# Matching a Small Helical Binder to a Helix-Turn-Helix Protein

One tyrosine stands out on this target. It sits on a helix in the middle of the binding site, and four side chains of the starting binder touch it at once. Its flat ring offers a surface to pack on, its hydroxyl can hydrogen-bond, and arginines nearby add positive charge.

The target is a helix-turn-helix domain-containing protein from *Streptomyces*. Helix-turn-helix domains commonly bind DNA.

Target sequence: MRRLPKGEERASLAADFARLYEDEQLSIRAIQARTGYSYTGIRTLLIEARVTFREPARSETTLALADDCARLYRRDLSIRAVAAEVGYGYRYTRDLIVLGGAVLRDGDGRSRTAAVEASR

The binder is a 64-residue chain with two main helices.

Starting binder sequence: SEENFSEDELETIMNYAFDELVERLEAAGVEVTLEYLSESAGELDEILEEIFEEDRARPAAAAQ

The two are predicted to dock like this:
């Protein structure tokens, strides 16, 4: 993978990535394929360029998964238990539960990082 | 690799996989700055790909 430059070259590269992402509508993976930079590097420069990342996909596959997540959650599983069952991470699973129509229980609306810190 | 997911869905799964990467680094005591991500990007991509594979594949792993 190509290493990221520093200084003004970095700012110029970030602008190029932002154009590819916003104007050409490339995914970060597509930018990686075009440019040879790492995914993490491209994402970092998009954050530096203050890009607004696009909304989550809503295909039939995603909606079916969300329905499964909501169903499990309504059976009193925790978000972590649902995540373990479906094989995804906590935040994605929480968002899927909501997309599937379930109402989050008390305390489940916090981010995973904040919840971990709060539960020490 | 994306038989069950569109490119938009794969992008979404990668976004969440990246959030999980950051959470793992913070839990391990790493101060995750943009500079750290830049300097470690290649190594972090390896971890990210492992998380992405977990998030993309629906395993039948519950089977004994």
């Amino acid at each position: 993978m190509r290493r990221l430059p520093k200084g003004e070259e970095r700012a110029s590269l970030a602008a190029d990535f932002a154009r590819l992402y916003e104007d050409e509508q490339l995914s970060i993976r597509a930018i990686q394929a075009r440019t040879g930079y790492s995914y993490t590097g491209i994402r970092t420069l998009l954050i530096e360029a203050r890009v607004t990342f696009r909304e989550p996909a809503r295909s039939e596959t995603t909606l079916a998964l969300a329905d499964d997540c909501a169903r499990l959650y309504r059976r009193d599983l925790s978000i972590r238990a649902v995540a373990a069952e479906v094989g995804y991470g906590y935040r994605y699973t929480r968002d899927l539960i909501v997309l599937g129509g379930a109402v989050l229980r008390d305390g489940d609306g916090r981010s995973r990082t904040a919840a971990v810190e709060a539960s020490r | 690799s994306e038989e069950n997911f569109s490119e938009d869905e794969l992008e979404t799964i990668m976004n969440y996989a990246f959030d999980e990467l950051v959470e793992r680094l913070e839990a391990a005591g790493v101060e995750v700055t943009l500079e750290y991500l830049s300097e470690s990007a290649g190594e972090l991509d390896e971890i990210l790909e492992e998380i992405f594979e977990e998030d993309r594949a629906r395993p039948a792993a519950a089977a004994q």

The tyrosine is Y39 of the target, and the binder residues on it are M14, N15, D45 and L48. Every structure and every outcome below is computed, not measured, and any of them may be mistaken.

Each mutant carries one or more changes and is compared with the baseline, the best design so far. A mutant that comes out ahead becomes the new baseline; otherwise the baseline stays.

## 1. F5A and F18S

Two binder phenylalanines are cut down. F5, in the loop before helix 1, packs on the target's T61 and Y88. F18, on helix 1, packs on the target's T40 and R43.

By the model, this mutant is much less likely to bind, and the starting design remains the baseline. A5 keeps no steady contact with the target, while S18 still reaches R43 but not T40. The likely reason is lost nonpolar surface, though the two changes can't be separated.

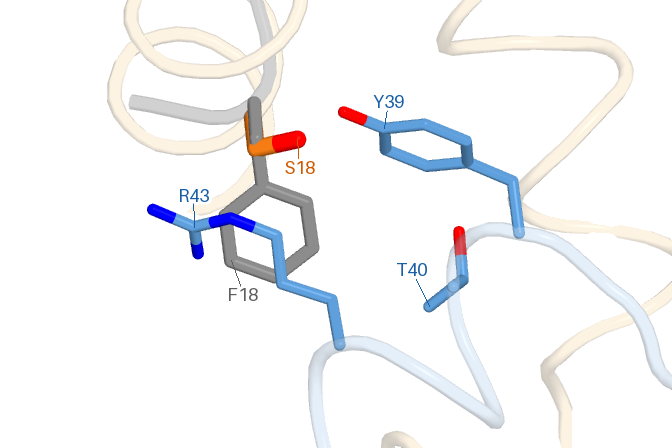
Close-up of F18S with target residues Y39, T40 and R43; the old side chain is gray, the new one orange and the target blue. Each close-up shows one of several predicted models, with close polar atoms joined by dashes; the text counts only contacts that most of the models share.

## 2. D8G, D45N and F52E

On helix 1, D8 only grazes the target's A57. On helix 2, D45 packs on the target's S38 and Y39 and hydrogen-bonds to T40 and to the backbone of Y39 and T40. F52, farther along helix 2, lies lightly against the target's R29.

The mutant comes out far behind in the prediction, so the baseline is unchanged. The binder shifts on the target. N45 keeps S38 and one hydrogen bond to the Y39 backbone but loses T40, and F18 loses T40 as well. E52 gains a salt bridge with R29, which evidently doesn't make up the difference. Losing the negative charge at 45 may weaken that cluster of contacts.

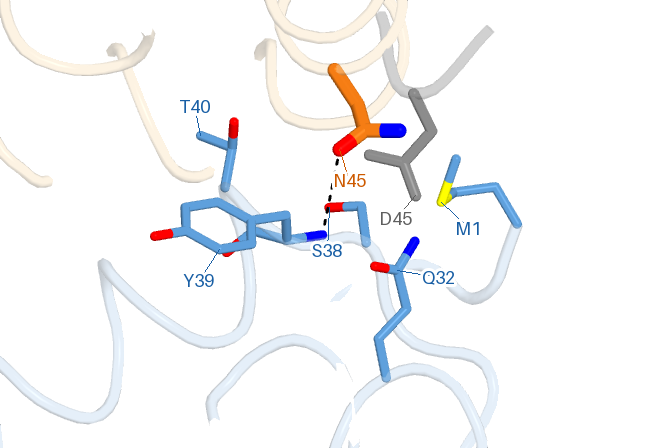
Close-up of D45N with target residues M1, Q32, S38, Y39 and T40.

## 3. E9D and R56M

E9, on helix 1, packs on the target's A57 and S59 and hydrogen-bonds to S59, T62 and the T62 backbone. R56, on helix 2, has only a faint contact with the target's Y88.

This mutant ranks higher in the prediction and becomes the new baseline. D9 is shorter but keeps its charge and its hydrogen bonds to S59 and T62, while giving up the packing and the backbone bond. M56 touches Y88 as faintly as before. Elsewhere, binder F5 reaches the target's Y92, but Y16 loses R91. These mixed contacts don't clearly explain the gain.

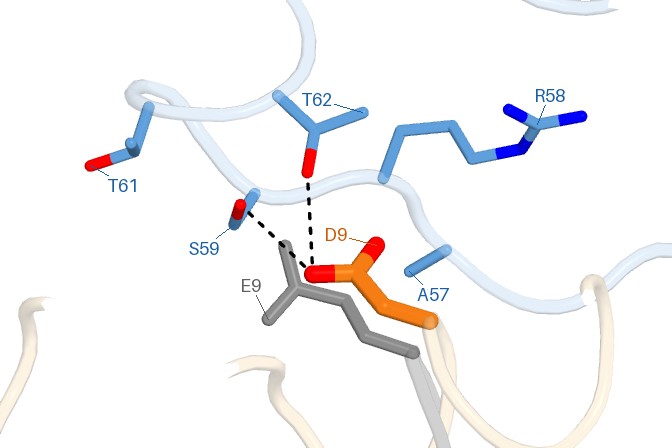
Close-up of E9D with target residues A57, R58, S59, T61 and T62.

## 4. I13M, S38H and L48Q

I13, on helix 1, packs on the target's Y92. On helix 2, S38 hydrogen-bonds to the target's R10, and L48 packs on Y39.

Predicted affinity decreases sharply, and the baseline stands. M13 still packs on Y92, and Q48 holds Y39 while adding a hydrogen bond to T40. H38 packs on the target's L4 and R10 but loses the hydrogen bond. Binder residues L37 and A41 both come away from T40, so lost nonpolar packing there may contribute.

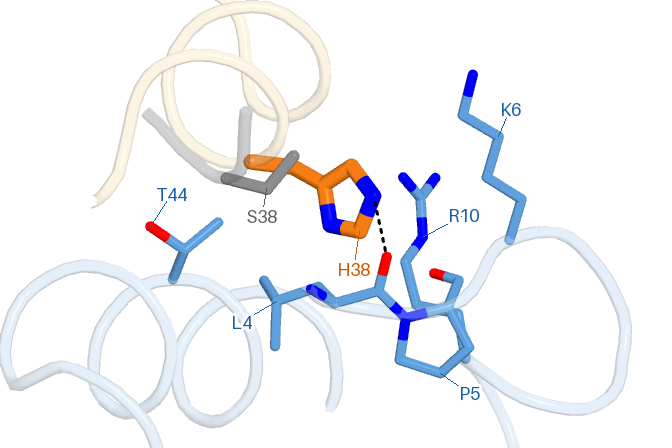
Close-up of S38H with target residues L4, P5, K6, R10 and T44.

## 5. M14E, E20F and L21I

All three changes are on helix 1. M14 packs on the target's R29 and Y39, E20 packs on R91, and L21 makes only slight contact with T40.

The model predicts much weaker binding, and the baseline is kept. E14 still packs on R29 and Y39 and even forms a salt bridge with R29. F20 hardly meets R91, I21 has no steady contact, and binder E39 loses its salt bridge with the target's K6. These losses look too small to explain so large a drop.

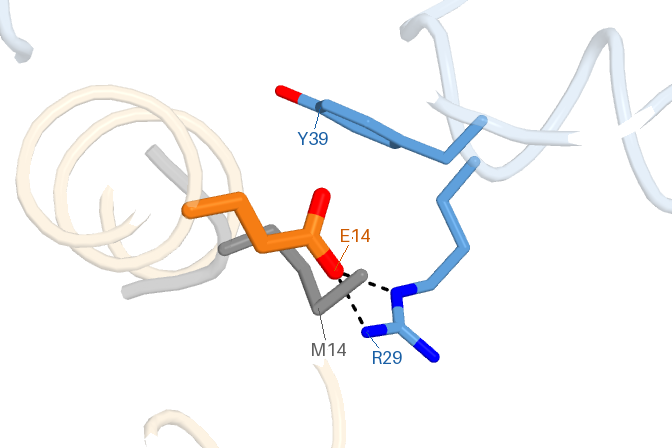
Close-up of M14E with target residues R29 and Y39.

## 6. S6P, S38E and P59F

S6, in the loop before helix 1, has no steady contact with the target. S38 hydrogen-bonds to the target's R10, and P59, near the end of helix 2, packs on G87.

The mutant is more likely to bind, by the model, and it replaces the baseline. The pose shifts. E38 forms a salt bridge with R10 and packs on L4; F59 packs on the target's T61 and L65, and its backbone hydrogen-bonds to Y88. P6 still touches nothing steadily. Binder E2 also gains a salt bridge with R29, while F5 loses Y88 and Y92. Pairing a negative side chain with R10 is a plausible contributor, but the changes arrive together.

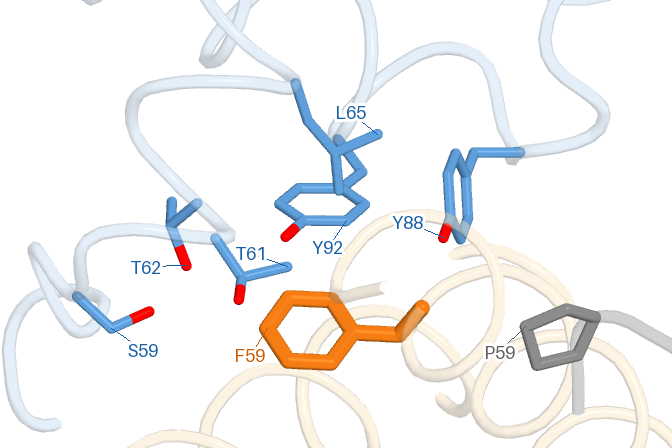
Close-up of P59F, with the old binder laid onto the new pose, and target residues S59, T61, T62, L65, Y88 and Y92.

## 7. E20Q, L34H and L37S

E20, on helix 1, now packs on the target's G89. On helix 2, L34 packs on T44, I47 and E48, and L37 packs on T40.

In the prediction this mutant falls behind, leaving the baseline in place. Q20 keeps G89. H34 keeps T44 and gains a hydrogen bond to E48, but leaves I47. S37 merely grazes T40, and binder A41 loses T40 too. Small, polar serine probably offers too little nonpolar surface there.

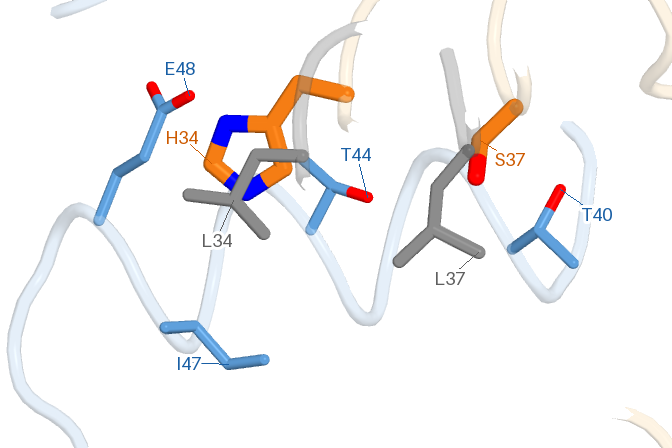
Close-up of L34H and L37S with target residues T40, T44, I47 and E48.

## 8. Y16F, E38T and F59Y

Y16, on helix 1, packs on the target's P56, R91, Y92 and D95 and hydrogen-bonds to D95. On helix 2, E38 holds R10 and L4, and F59 packs on T61 and L65.

These changes are predicted to weaken binding, and the baseline carries on. F16 contacts only Y88 and Y92. T38 swaps the salt bridge for a hydrogen bond to R10. Y59 gains hydrogen bonds to S59 and T62 but leaves L65. Phenylalanine has no hydroxyl, which likely accounts for the lost bond to D95.

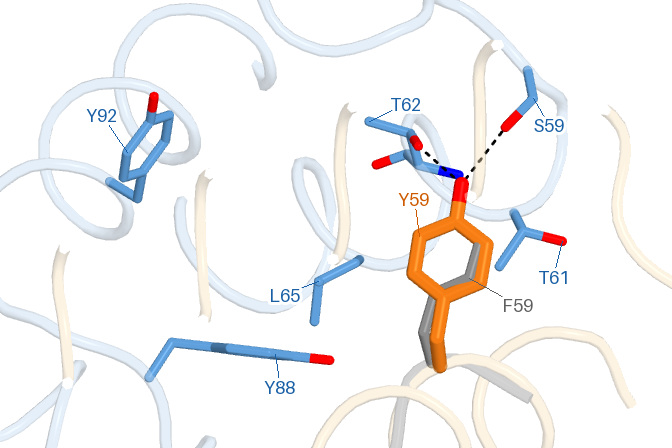
Close-up of F59Y with target residues S59, T61, T62, L65, Y88 and Y92.

## 9. F18Y, E20H and L34K

F18 packs on the target's Y39, T40 and R43. E20 packs on G89, and L34 packs on T44, I47 and E48.

Predicted affinity increases, and this mutant becomes the baseline. Y18 keeps all three of its predecessor's contacts. H20 adds Y88 and a hydrogen bond to the G89 backbone. K34 keeps T44 and forms a salt bridge with E48, despite lying near the like-charged R10. Some contacts disappear, including binder N15's hydrogen bond to R43. Opposite charges at K34 and E48 may help, though no change is isolated.

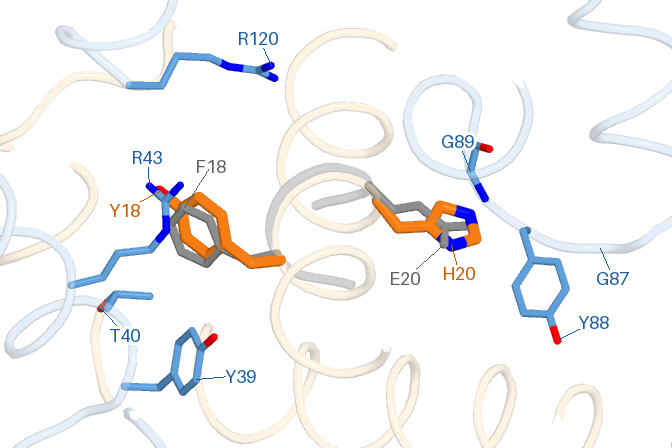
Close-up of F18Y and E20H with target residues Y39, T40, R43, G87, Y88, G89 and R120.

## 10. Y16E, D19S and A63E

Y16 again packs on the target's P56, R91, Y92 and D95, with a hydrogen bond to D95. D19, also on helix 1, packs on R91. A63, at the end of helix 2, packs on T61.

The mutant ranks far lower in the prediction, and the baseline holds. E16 meets Y88 and Y92 and hydrogen-bonds to the G89 backbone, but loses P56, R91 and D95. S19 has no steady contact, and E63 only skims T61. A negative side chain at 16 probably suits neighboring, negative D95 poorly.

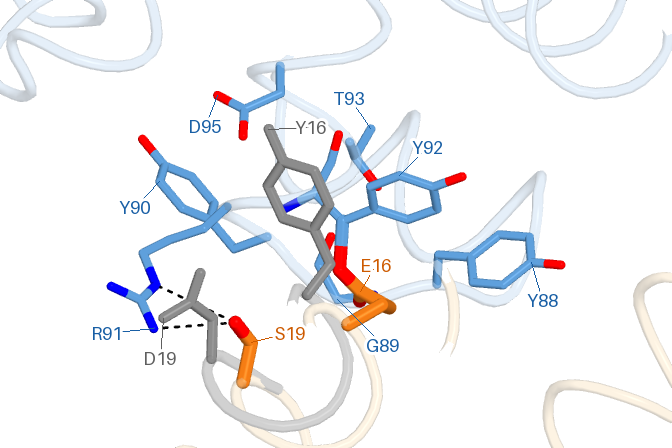
Close-up of Y16E and D19S with target residues Y88, G89, Y90, R91, Y92, T93 and D95.

## 11. H20K, E38Y and D45S

H20 packs on the target's Y88 and G89 and hydrogen-bonds to the G89 backbone. E38 pairs with R10. D45 packs on M1, S38 and Y39 and hydrogen-bonds to Q32 and the Y39 backbone.

The model now puts binding as much less likely, so the baseline survives. The binder settles in a different pose. K20 finds no steady contact, Y38 lies loosely near I47, E48 and R50, and S45 just brushes T44. Removing the negative charges at 38 and 45 may loosen the hold on this largely positive site.

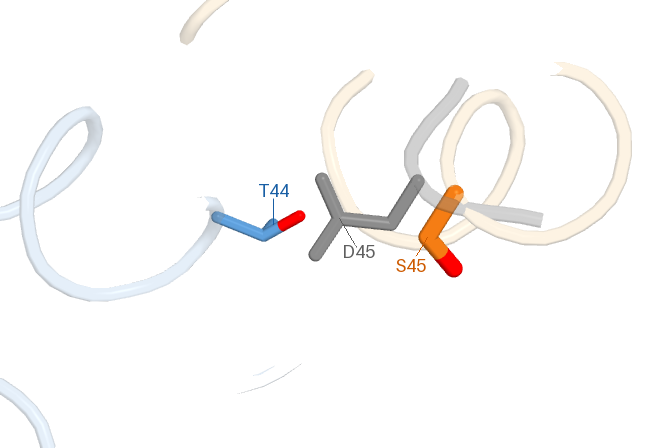
Close-up of D45S, with the old binder laid onto the new pose, and target residue T44.

## 12. Y16H, D19N and K34I

Y16 holds the target's P56, R91, Y92 and D95, D19 packs on R91, and K34 packs on T44 and pairs with E48.

This mutant comes out behind in the prediction and is not carried forward. H16 keeps only Y92, N19 barely meets R91, and I34 keeps T44 without the salt bridge. Binder E49 gains a salt bridge with R29, but H20 loses its hydrogen bond to the G89 backbone. An uncharged isoleucine cannot pair with E48, which may be part of the cost.

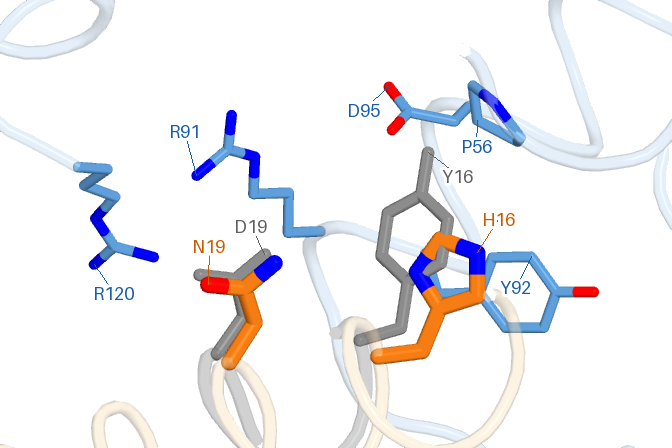
Close-up of Y16H and D19N with target residues P56, R91, Y92, D95 and R120.

## 13. Y18E, E38R and D55K

Y18 packs on the target's Y39, T40 and R43. E38 forms its salt bridge with R10, and D55, on helix 2, packs on Y88.

Binding is predicted to weaken greatly, and the baseline remains. The model doesn't settle on a dependable arrangement of the two proteins, so no new contacts can be read. R38 would set positive charge against positive R10, a likely source of trouble.

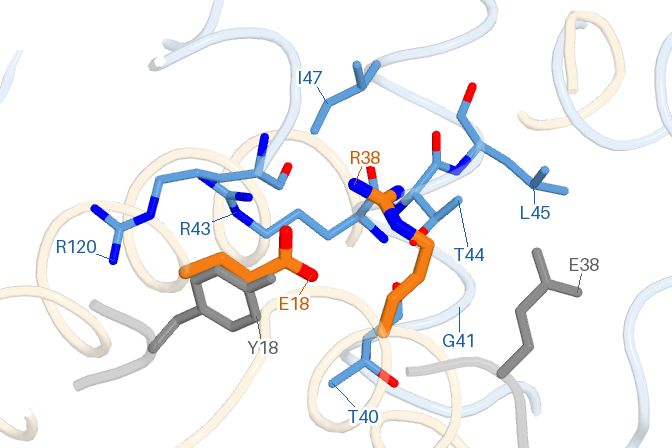
Close-up of E38R and Y18E, with the mutant laid onto the earlier design's pose, and target residues T40, G41, R43, T44, L45, I47 and R120.

## 14. D8W, K34V and D45I

D8 barely meets the target's A57. K34 packs on T44 and pairs with E48, and D45 makes its contacts with M1, Q32, S38 and Y39.

The mutant drops far down the predicted ranking, and the baseline is retained. Here too the modelled complex is unreliable, so the new side chains have no trustworthy contacts. Valine and isoleucine can't replace the charged and hydrogen-bonding roles of K34 and D45, which may matter.

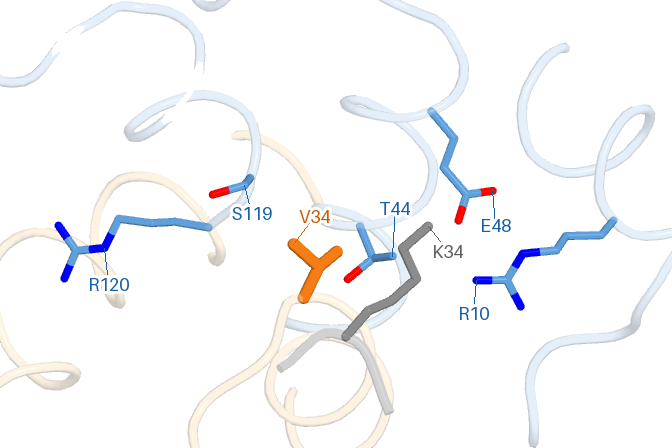
Close-up of K34V, with the mutant laid onto the earlier design's pose, and target residues R10, T44, E48, S119 and R120.

## 15. E2R and Y16L

E2, in the loop near the binder's start, forms a salt bridge with the target's R29. Y16 makes its contacts with P56, R91, Y92 and D95.

By the model, binding becomes much less likely, and the baseline is unchanged. R2 has no steady contact, while L16 packs on Y88 and Y92 but loses P56, R91 and D95. Binder E49 picks up a salt bridge with R29, without rescuing the prediction. Arginine at 2 carries the same charge as R29, so repulsion is a likely factor.

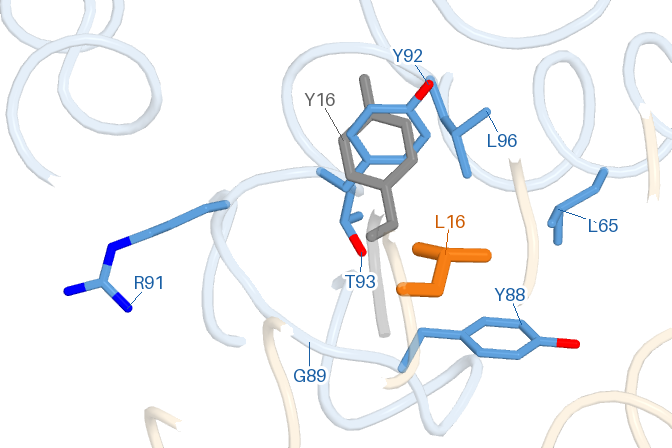
Close-up of Y16L with target residues L65, Y88, G89, R91, Y92, T93 and L96.

## 16. R58Q and F59H

Both changes are near the end of helix 2. R58 packs on the target's G87 and Y88 and hydrogen-bonds to the G87 backbone. F59 packs on T61 and T62, and its backbone hydrogen-bonds to Y88.

The prediction places this mutant lower, and the baseline is kept. Q58 moves its hydrogen bond to the V86 backbone and loses G87. H59 retains all of F59's contacts, while binder I13 loses Y92. Histidine's more polar ring may pack less favorably, but the contacts leave this uncertain.

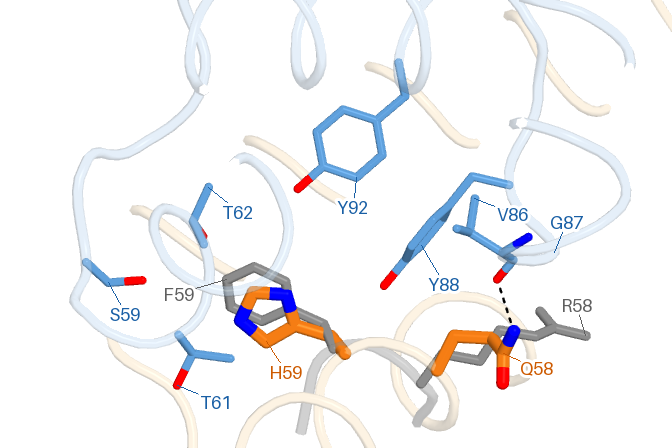
Close-up of F59H and R58Q with target residues S59, T61, T62, V86, G87, Y88 and Y92.

## 17. E2D, D9S and F52M

E2 pairs with the target's R29, D9 hydrogen-bonds to S59 and T62, and F52 packs on R29.

Predicted affinity decreases by a large margin, and the baseline stands. D2 keeps the negative charge but has no steady contact. S9 keeps S59 and loses T62, and M52 scarcely touches R29. Aspartate's shorter side chain may fail to reach R29, though the other two changes could matter as much.

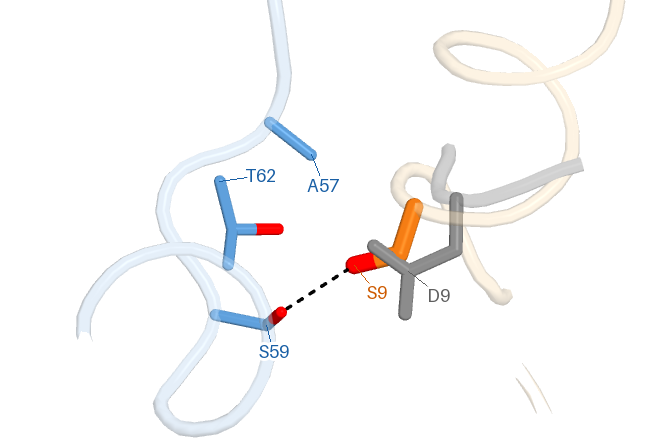
Close-up of D9S with target residues A57, S59 and T62.

## The best design

The best design is the mutant from trial 9. It carries S6P, E9D, F18Y, E20H, L34K, S38E, R56M and P59F, and it is predicted to be far more likely to bind than the starting design.

Final binder sequence: SEENFPEDDLETIMNYAYDHLVERLEAAGVEVTKEYLEESAGELDEILEEIFEEDMARFAAAAQ

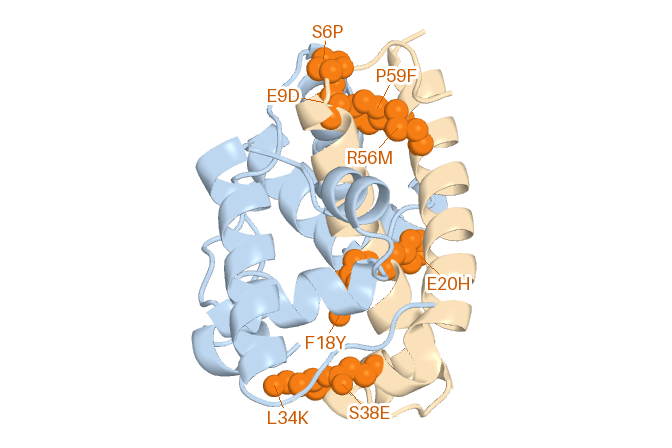
The whole final complex, with the target pale blue, the binder pale orange and the side chains that differ from the start as orange spheres.

## What this target wants from a binder

The predictions favor a binder that answers the target's arginines with acids and its tyrosines with aromatic or nonpolar side chains. Glutamate suits binder position 2, facing R29, and position 38, facing R10. Aspartate suits position 45, beside Y39, and position 9, near S59 and T62. Every replacement tried for these final residues sits in a poorer mutant.

On helix 1, tyrosine is favored at 16: phenylalanine, glutamate, histidine and leucine all lose P56, R91 and D95. An aromatic residue suits 18, next to Y39, T40 and R43, and histidine is the favored choice at 20. On helix 2, lysine at 34 can pair with E48, while phenylalanine fits at 52 against R29 and at 59 against T61 and T62.

The predictions advise against positive charge at 2 or 38, and against trading D45 for a neutral residue. They also caution against trusting a single new salt bridge: M14E and F52E each gain one with R29, yet both belong to mutants that fall far behind. Since every mutant combines changes, these are preferences for whole sets of residues, not proven effects of single ones.